# A nanobody against a Planctomycetales stress protein

We begin with a nanobody modelled against a stress protein from Planctomycetales, its three binding loops resting mainly on a helical stretch of the target.

The target: MAVQHMVWIRFKPEVSPERIRDHLDNLRSVRDRVPGVVELVIGENFTDRADGYTHGMIVTFNDRASLESYLPHPEHVKAAGPLRDDAQLMAMDIEH

The starting design: QVQLVESGGGLVQAGGSLRLSCAASRRTLYIYETAWFRQAPGKEREFVAKIKSYDDSTTYGDSVKGRFTISRDKGKNTVYLQMDSLKPEDTAVYYCAADAWDIRGGYLDEYDYWGQGTQVTVSS

Here is the predicted structure of the unmutated complex.
């Protein structure tokens, strides 16, 4: 069953637009560096229903095992760690 | 259930050393940051040290800087606190706490998981 890993991102007020762009580019690069990622999309929220979260990311995997391998993967951690320093994150995972 | 389990506490003479360990009960727990706190009777909880998993960067409280060292074992998901040059003032219950990747970082001063604590007693 496919897995959708959904992340809501709310950057802290002091984080510059340039640094935000750097985070987004770094996260996009994870797609090519981590085995098992089927698709990765990330973008700016364009509605006002997200309780102040400004960006969203969806990562698609073939199964739960691929998600479990992705989370501790060094290339993911290199991107997610600095992101966690600069943003509030919320995540949800579903199967379909 | 995920639990943090501290070990290594005990009674030690002033000037001595102890090494505390903090292990997660579930090996698949993805840790962003682990911290040690301490609380003596009648006092507020005091930050001791923290370590980030993604770059092993560390931060220490002023009262322990130079005497305590936090480290981690990447293979075991275990964090250590090496306590050297212990003083009677270091007597407290020591708690480990952790934030994980799979938990919302909604509260800046609050960690997702806490251990039950281990007693450290330093006699003069």
């Amino acid at each position: 069953m496919a897995v959708q890993h959904m992340v809501w991102i709310r950057f802290k007020p002091e984080v510059s637009p340039e640094r935000i762009r750097d985070h987004l580019d770094n996260l996009r690069s994870v797609r090519d560096r981590v085995p098992g990622v089927v698709e990765l999309v990330i973008g700016e929220n364009f509605t006002d229903r997200a309780d102040g979260y400004t960006h969203g990311m969806i990562v698609t995997f073939n199964d739960r095992a691929s998600l479990e391998s992705y989370l501790p993967h060094p290339e993911h951690v290199k991107a997610a760690g600095p992101l966690r320093d600069d943003a509030q994150l919320m995540a949800m995972d579903i199967e379909h | 259930q995920v639990q943090l389990v501290e070990s290594g506490g005990g009674l030690v003479q002033a000037g001595g050393s102890l090494r505390l360990s903090c292990a997660a009960s579930r090996r698949t727990l993805y840790i962003y940051e682990t911290a040690w706190f301490r609380q003596a009777p009648g006092k507020e909880r005091e930050f001791v040290a923290k370590i980030k998993s993604y770059d092993d960067s560390t931060t220490y409280g002023d009262s322990v800087k130079g005497r305590f060292t936090i480290s981690r074992d990447k293979g075991k998901n275990t964090v250590y606190l090496q306590m050297d040059s212990l003083k009677p003032e270091d007597t407290a219950v020591y708690y480990c706490a952790a934030d994980a990747w799979d938990i919302r970082g909604g509260y800046l001063d609050e960690y997702d998981y806490w251990g039950q604590g281990t007693q450290v007693t330093v006699s003069s």

Residues are numbered sequentially along each chain, not by an antibody scheme. In the binder's CDR1, Tyr30 lay against target Pro72. Binder Tyr32, with Lys52 and Tyr54 of CDR2, converged on target Asp85, the tyrosines through hydrogen bonds and the lysine through a salt bridge. In CDR3, Asp99 formed a salt bridge with target Arg84, Ala100 and Trp101 met the same arginine, and Arg104 reached target Met90 on a strand.

However plausible they look, all the structures and binding effects here were computed, not measured. Each variant mutated the working design, meaning the best binder up to that point.

## The helical face and the neighboring strand

Trp101Tyr reduced the size of a ring that lay across target Ala80, Gly81 and Arg84. The modelled interface was about as good as before, and the starting design stayed. In a shifted pose, the tyrosine touched target Val77, Ala80 and Arg84 and hydrogen-bonded to the Gly81 backbone, apparently an even trade.

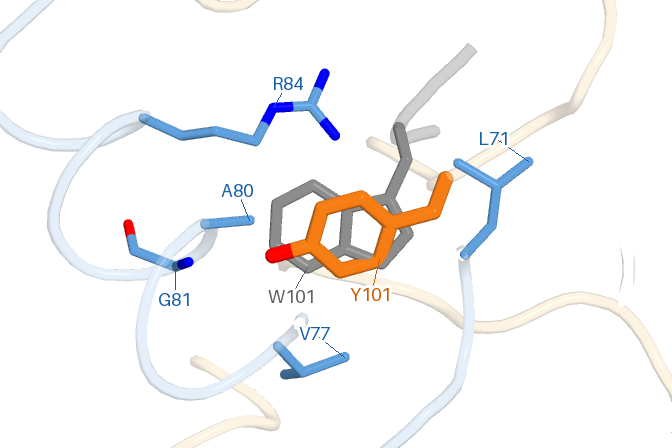
Trp101Tyr, with the old side chain gray, the new one orange, and target residues including Val77, Ala80, Gly81 and Arg84 blue. Here and below, any dashes link polar atoms that lie close in one sampled model; the text follows the consensus of the predictions, so the two can differ.

Tyr32Trp + Gly106Val replaced a tyrosine that contacted target Arg84 and Asp85, and a glycine that grazed target Gln88. This made little difference and was not kept. The tryptophan spread over target Val77, Ala80, Gly81 and Arg84, while the valine found no lasting partner. The added packing may have been offset as the Asp85 bond disappeared, the pose moved, and binder Trp101 lost contacts.

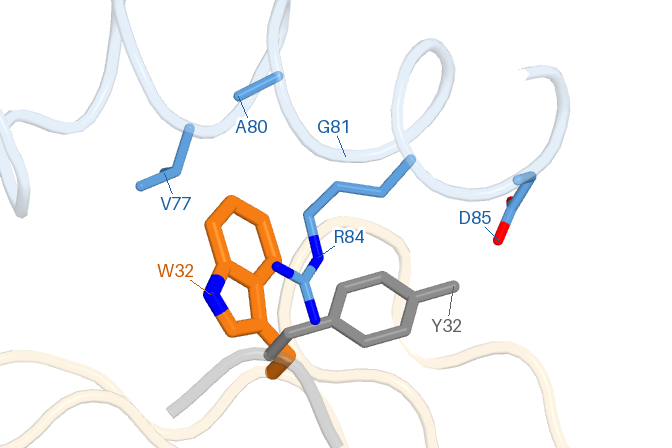
Tyr32Trp beside target Val77, Ala80, Gly81, Arg84 and Asp85.

In Tyr30Phe + Tyr54Arg, the first tyrosine had touched target Pro72, and the second had covered target Gly81 and Pro82 while bonding to Asp85. The modelled interface deteriorated sharply. No reliable pose emerged, so contacts could not apportion the blame.

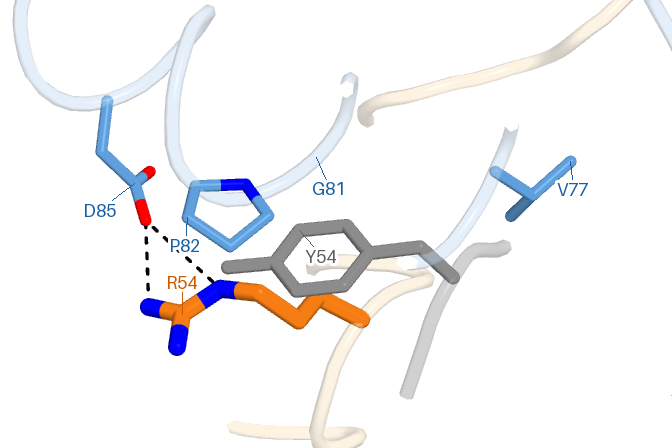
Tyr54Arg with target Val77, Gly81, Pro82 and Asp85.

Arg104Ile swapped the charged side chain resting on target Met90 for a branched hydrophobic one. The modelled interface held level, and arginine remained. Isoleucine leaned on target Leu89 instead, suggesting that the charge contributed little.

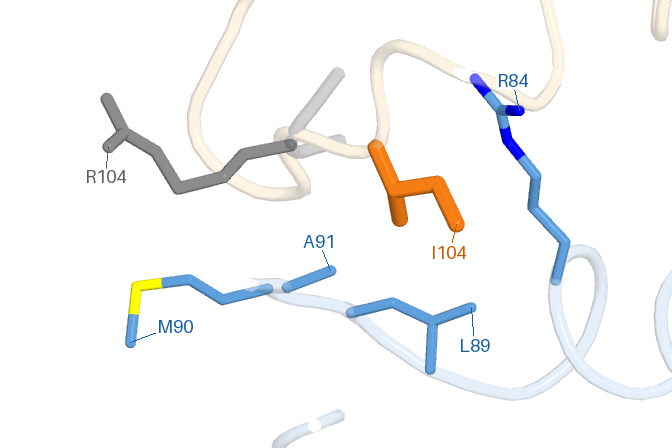
Arg104Ile near target Arg84, Leu89, Met90 and Ala91.

Tyr32Leu + Arg104Lys removed the ring at target Arg84 and Asp85 and shortened the side chain at target Met90. Here the modelled interface deteriorated, and the binder's placement became uncertain. Since position 104 had tolerated a more drastic mutation, losing Tyr32 was the likelier cause.

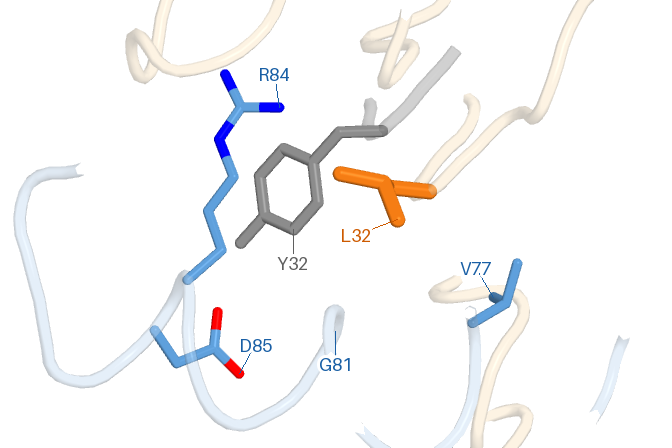
Tyr32Leu facing target Val77, Gly81, Arg84 and Asp85.

## CDR2 at target Asp85

Tyr54Phe took just the hydroxyl from the ring that lay on target Gly81 and Pro82 and bonded to Asp85. The modelled interface deteriorated. There was no dependable pose to inspect, but phenylalanine cannot donate that hydrogen bond, which suggests the bond mattered.

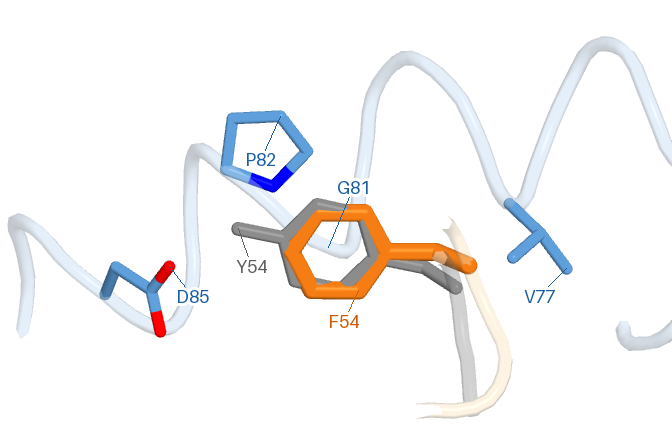
Tyr54Phe against target Val77, Gly81, Pro82 and Asp85.

Tyr30Thr + Tyr54Ile put smaller, branched residues in place of the rings at target Pro72 and at target Gly81, Pro82 and Asp85. The result was a poorer modelled interface with no settled pose. Isoleucine also lacks a hydroxyl, though either mutation could have contributed.

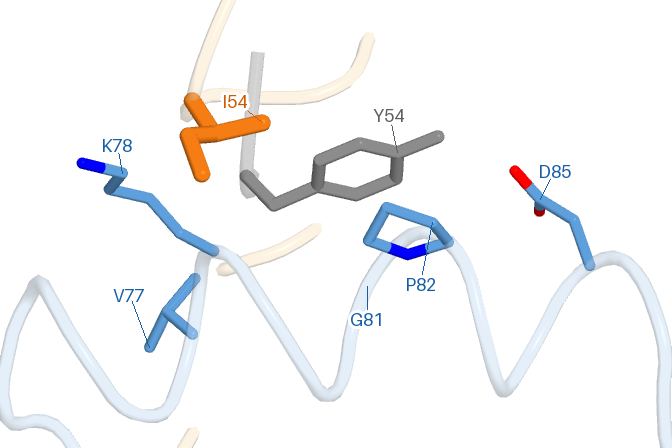
Tyr54Ile with target Val77, Lys78, Gly81, Pro82 and Asp85.

## CDR3 between helix and strand

Still on the starting design, Trp101Tyr + Leu108Asp changed the ring over target Ala80, Gly81 and Arg84, along with a leucine that had no stable target contact. The modelled interface improved, and this became the working design. Tyr101 kept that packing and added a backbone hydrogen bond to target Arg84, while binder Asp108 found no regular partner. Trp101Tyr alone had been neutral, so Asp108 or the combination presumably helped, in a way the contacts did not clearly explain.

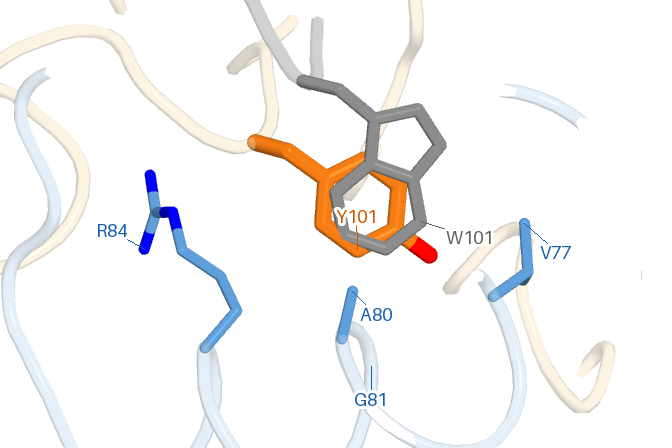
Trp101Tyr over target Val77, Ala80, Gly81 and Arg84.

Ile103Lys placed a positive charge where isoleucine had only brushed target Leu89. This improved the modelled interface and was carried forward. The lysine hardly touched Leu89 either, but binder Tyr30 gained a hydrogen bond to target His76, and binder Ala100 lost its backbone bond to target Arg84. The benefit may therefore have been indirect.

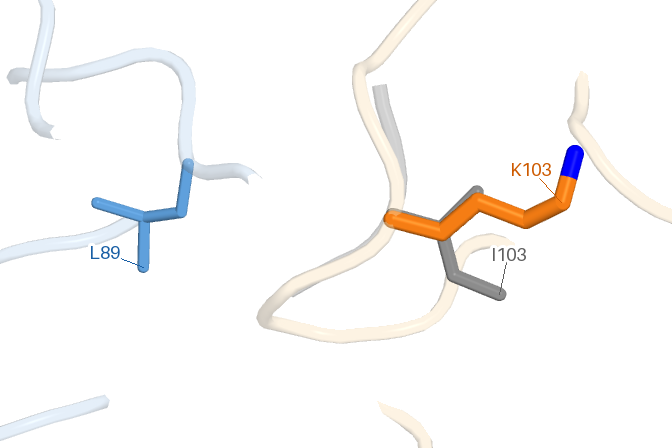
Ile103Lys next to target Leu89.

Tyr54Asn + Tyr101Ala removed two rings that together covered target Ala80, Gly81, Pro82, Arg84 and Asp85. A steep deterioration followed, with no trustworthy pose. The small replacements probably left too much of the helix uncovered, though their effects could not be separated.

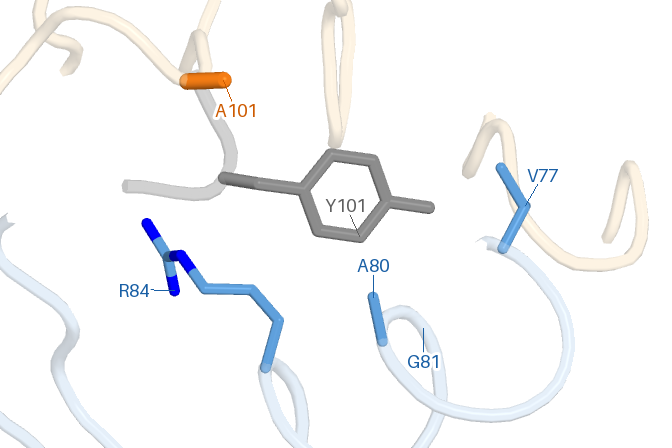
Tyr101Ala, laid onto the earlier design's pose, with target Val77, Ala80, Gly81 and Arg84.

Tyr101Trp restored the original residue where tyrosine lay on target Ala80, Gly81 and Arg84. The modelled interface deteriorated greatly. Tryptophan now sat against target Leu71, His76 and Ala80. Binder Ala100 regained its bond, but binder Tyr30 lost its bond to target His76, and binder Asp102 its backbone pairing with target Ala91. Two rings that were once interchangeable no longer were, perhaps because the altered loop fitted differently.

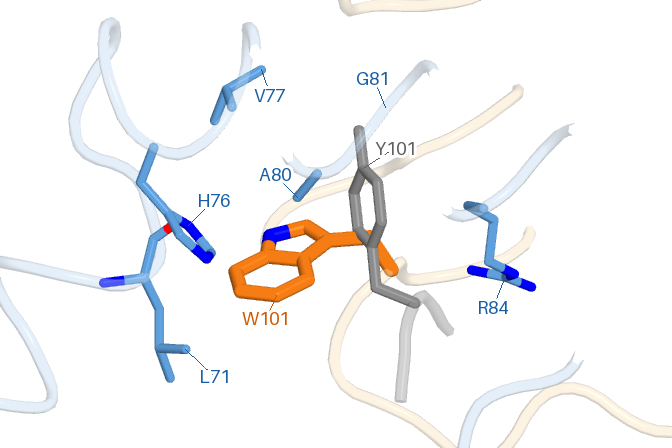
Tyr101Trp among target Leu71, His76, Ala80, Gly81 and Arg84.

## The target's sheet and the adjoining helix

Asp102Phe replaced an aspartate that touched target Ala91 and paired with its backbone. The modelled interface was essentially unchanged in quality, so the working design stood. Yet the ring reached target His5, Val7, Leu71, Leu89, Met90 and Ala91, and binder Lys103 paired with the Leu89 backbone. Losing the Ala91 pairing may have cancelled those gains.

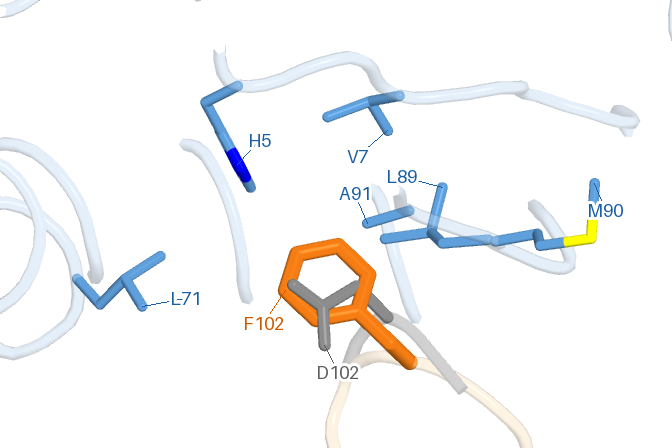
Asp102Phe amid target His5, Val7, Leu71, Leu89, Met90 and Ala91.

Tyr32Leu + Tyr54Arg exchanged both tyrosines that hydrogen-bonded to target Asp85. The modelled interface deteriorated severely, leaving the pose unresolved. Giving up both rings and both hydroxyls was a plausible cause.

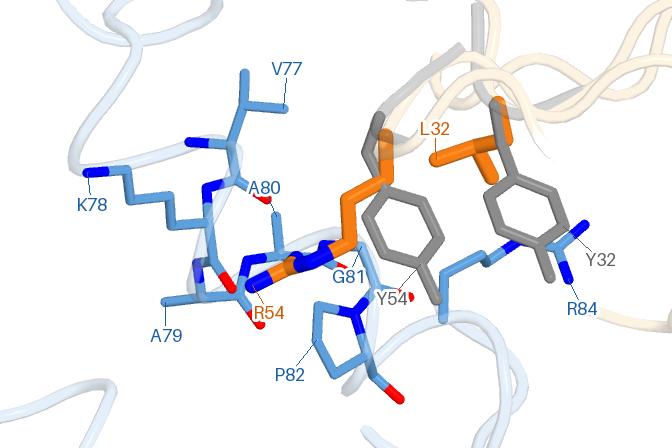
Tyr32Leu + Tyr54Arg, laid onto the earlier design's pose, near target Val77, Gly81, Pro82 and Arg84.

Ala100Glu + Asp102Phe changed an alanine that skimmed target Arg84, together with the aspartate at target Ala91. The modelled interface improved, and both mutations entered the working design. Phe102 occupied the same largely hydrophobic patch as before, binder Lys103 again paired with target Leu89, and binder Glu100 made a backbone hydrogen bond to target Arg84. Since Asp102Phe alone had been neutral, glutamate appeared to tip the balance in its company. A backbone bond needs no particular side chain, so glutamate may have acted through loop shape or its charge near the arginine.

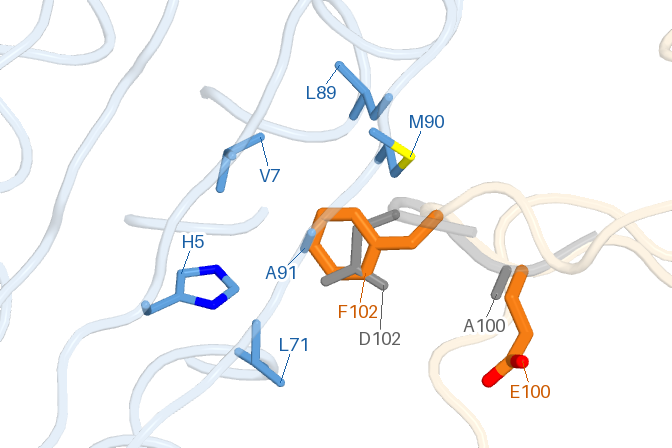
Ala100Glu + Asp102Phe with target His5, Val7, Leu71, Leu89, Met90 and Ala91.

Tyr32Glu + Phe102Leu altered the tyrosine at target Arg84 and Asp85 and the ring in that hydrophobic patch. The modelled interface deteriorated heavily, and the binder could not be placed reliably. Glutamate might have repelled Asp85, and leucine might have filled the patch less well.

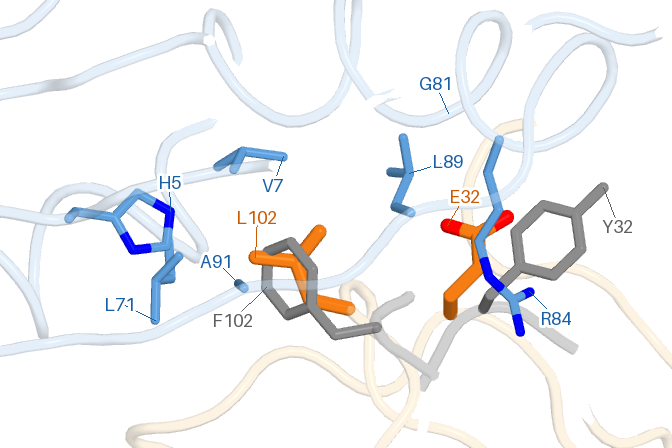
Tyr32Glu + Phe102Leu with target residues including Val7, Leu71, Arg84 and Leu89.

## Around target Arg84 and Asp85

Tyr32Glu + Lys103Leu changed that same tyrosine, plus the lysine that lay on target Gln88 and paired with the Leu89 backbone. The deterioration was large, with no credible pose. The shared mutation cast suspicion on an acid beside target Asp85, although Tyr32Glu was never tested alone.

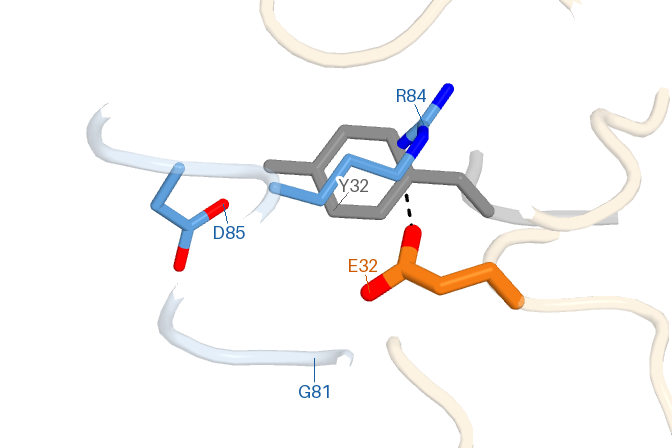
Tyr32Glu beside target Gly81, Arg84 and Asp85.

Tyr54Arg, on its own, replaced the ring that covered target Gly81 and Pro82 and bonded to Asp85. The modelled interface deteriorated sharply. Arginine lay along target Val77, Gly81 and Pro82 without forming a salt bridge to Asp85, and binder Tyr30 lost its bond to target His76. A complementary charge was apparently no substitute for a ring holding a hydroxyl in position.

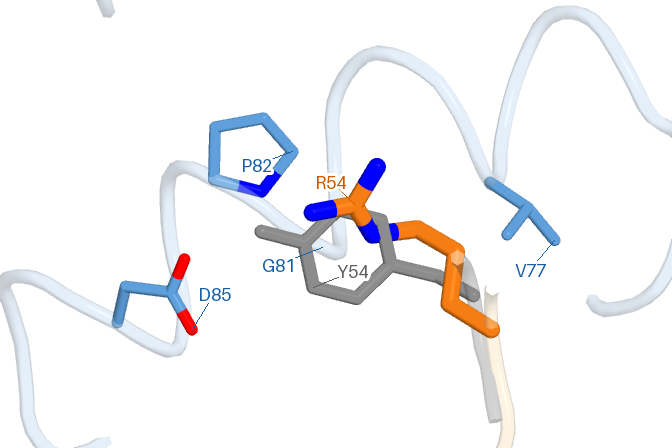
Tyr54Arg alongside target Val77, Gly81, Pro82 and Asp85.

## The interface as a whole

The best design carried Ala100Glu + Trp101Tyr + Asp102Phe + Ile103Lys + Leu108Asp. Its modelled interface was greatly improved over the start, and its pose was predicted with confidence.

Its sequence: QVQLVESGGGLVQAGGSLRLSCAASRRTLYIYETAWFRQAPGKEREFVAKIKSYDDSTTYGDSVKGRFTISRDKGKNTVYLQMDSLKPEDTAVYYCAADEYFKRGGYDDEYDYWGQGTQVTVSS

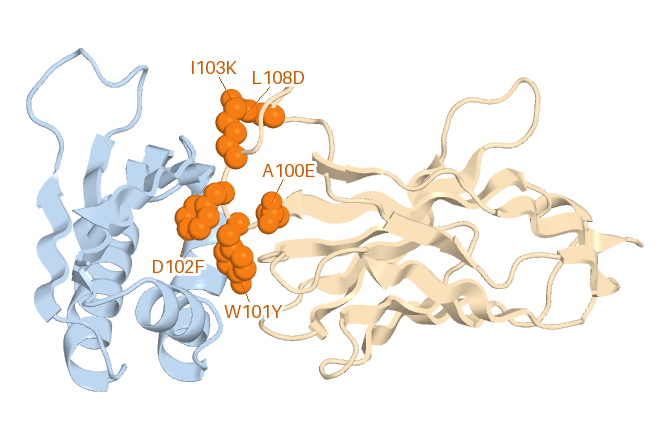
The whole final complex, with the target pale blue, the binder pale orange, and side chains that differ from the start as orange spheres.

What did this target want? The predictions favored aromatic rings across its helix, with polar partners for its charges. Target Asp85 was held by binder Tyr32, Lys52 and Tyr54, and target Arg84 by binder Asp99, Glu100 and Tyr101, although the salt bridges from Lys52 and Asp99 were never tested. Tyrosine was preferred at binder position 54 and, once the loop had changed, at 101. Position 32 seemed to need a large aromatic residue.

At the sheet, the predictions favored binder Phe102 in the hydrophobic patch when accompanied by Glu100, with Lys103 running along the target's strand. Binder Tyr30 met target Leu71 and His76, and binder Asp108, which arrived with Tyr101, needed no direct contact.

The predictions argued against replacing binder Tyr54, even with phenylalanine or arginine, and against returning tryptophan to position 101 in the altered loop. On the evidence of paired mutations only, they also disfavored leucine or glutamate at binder position 32.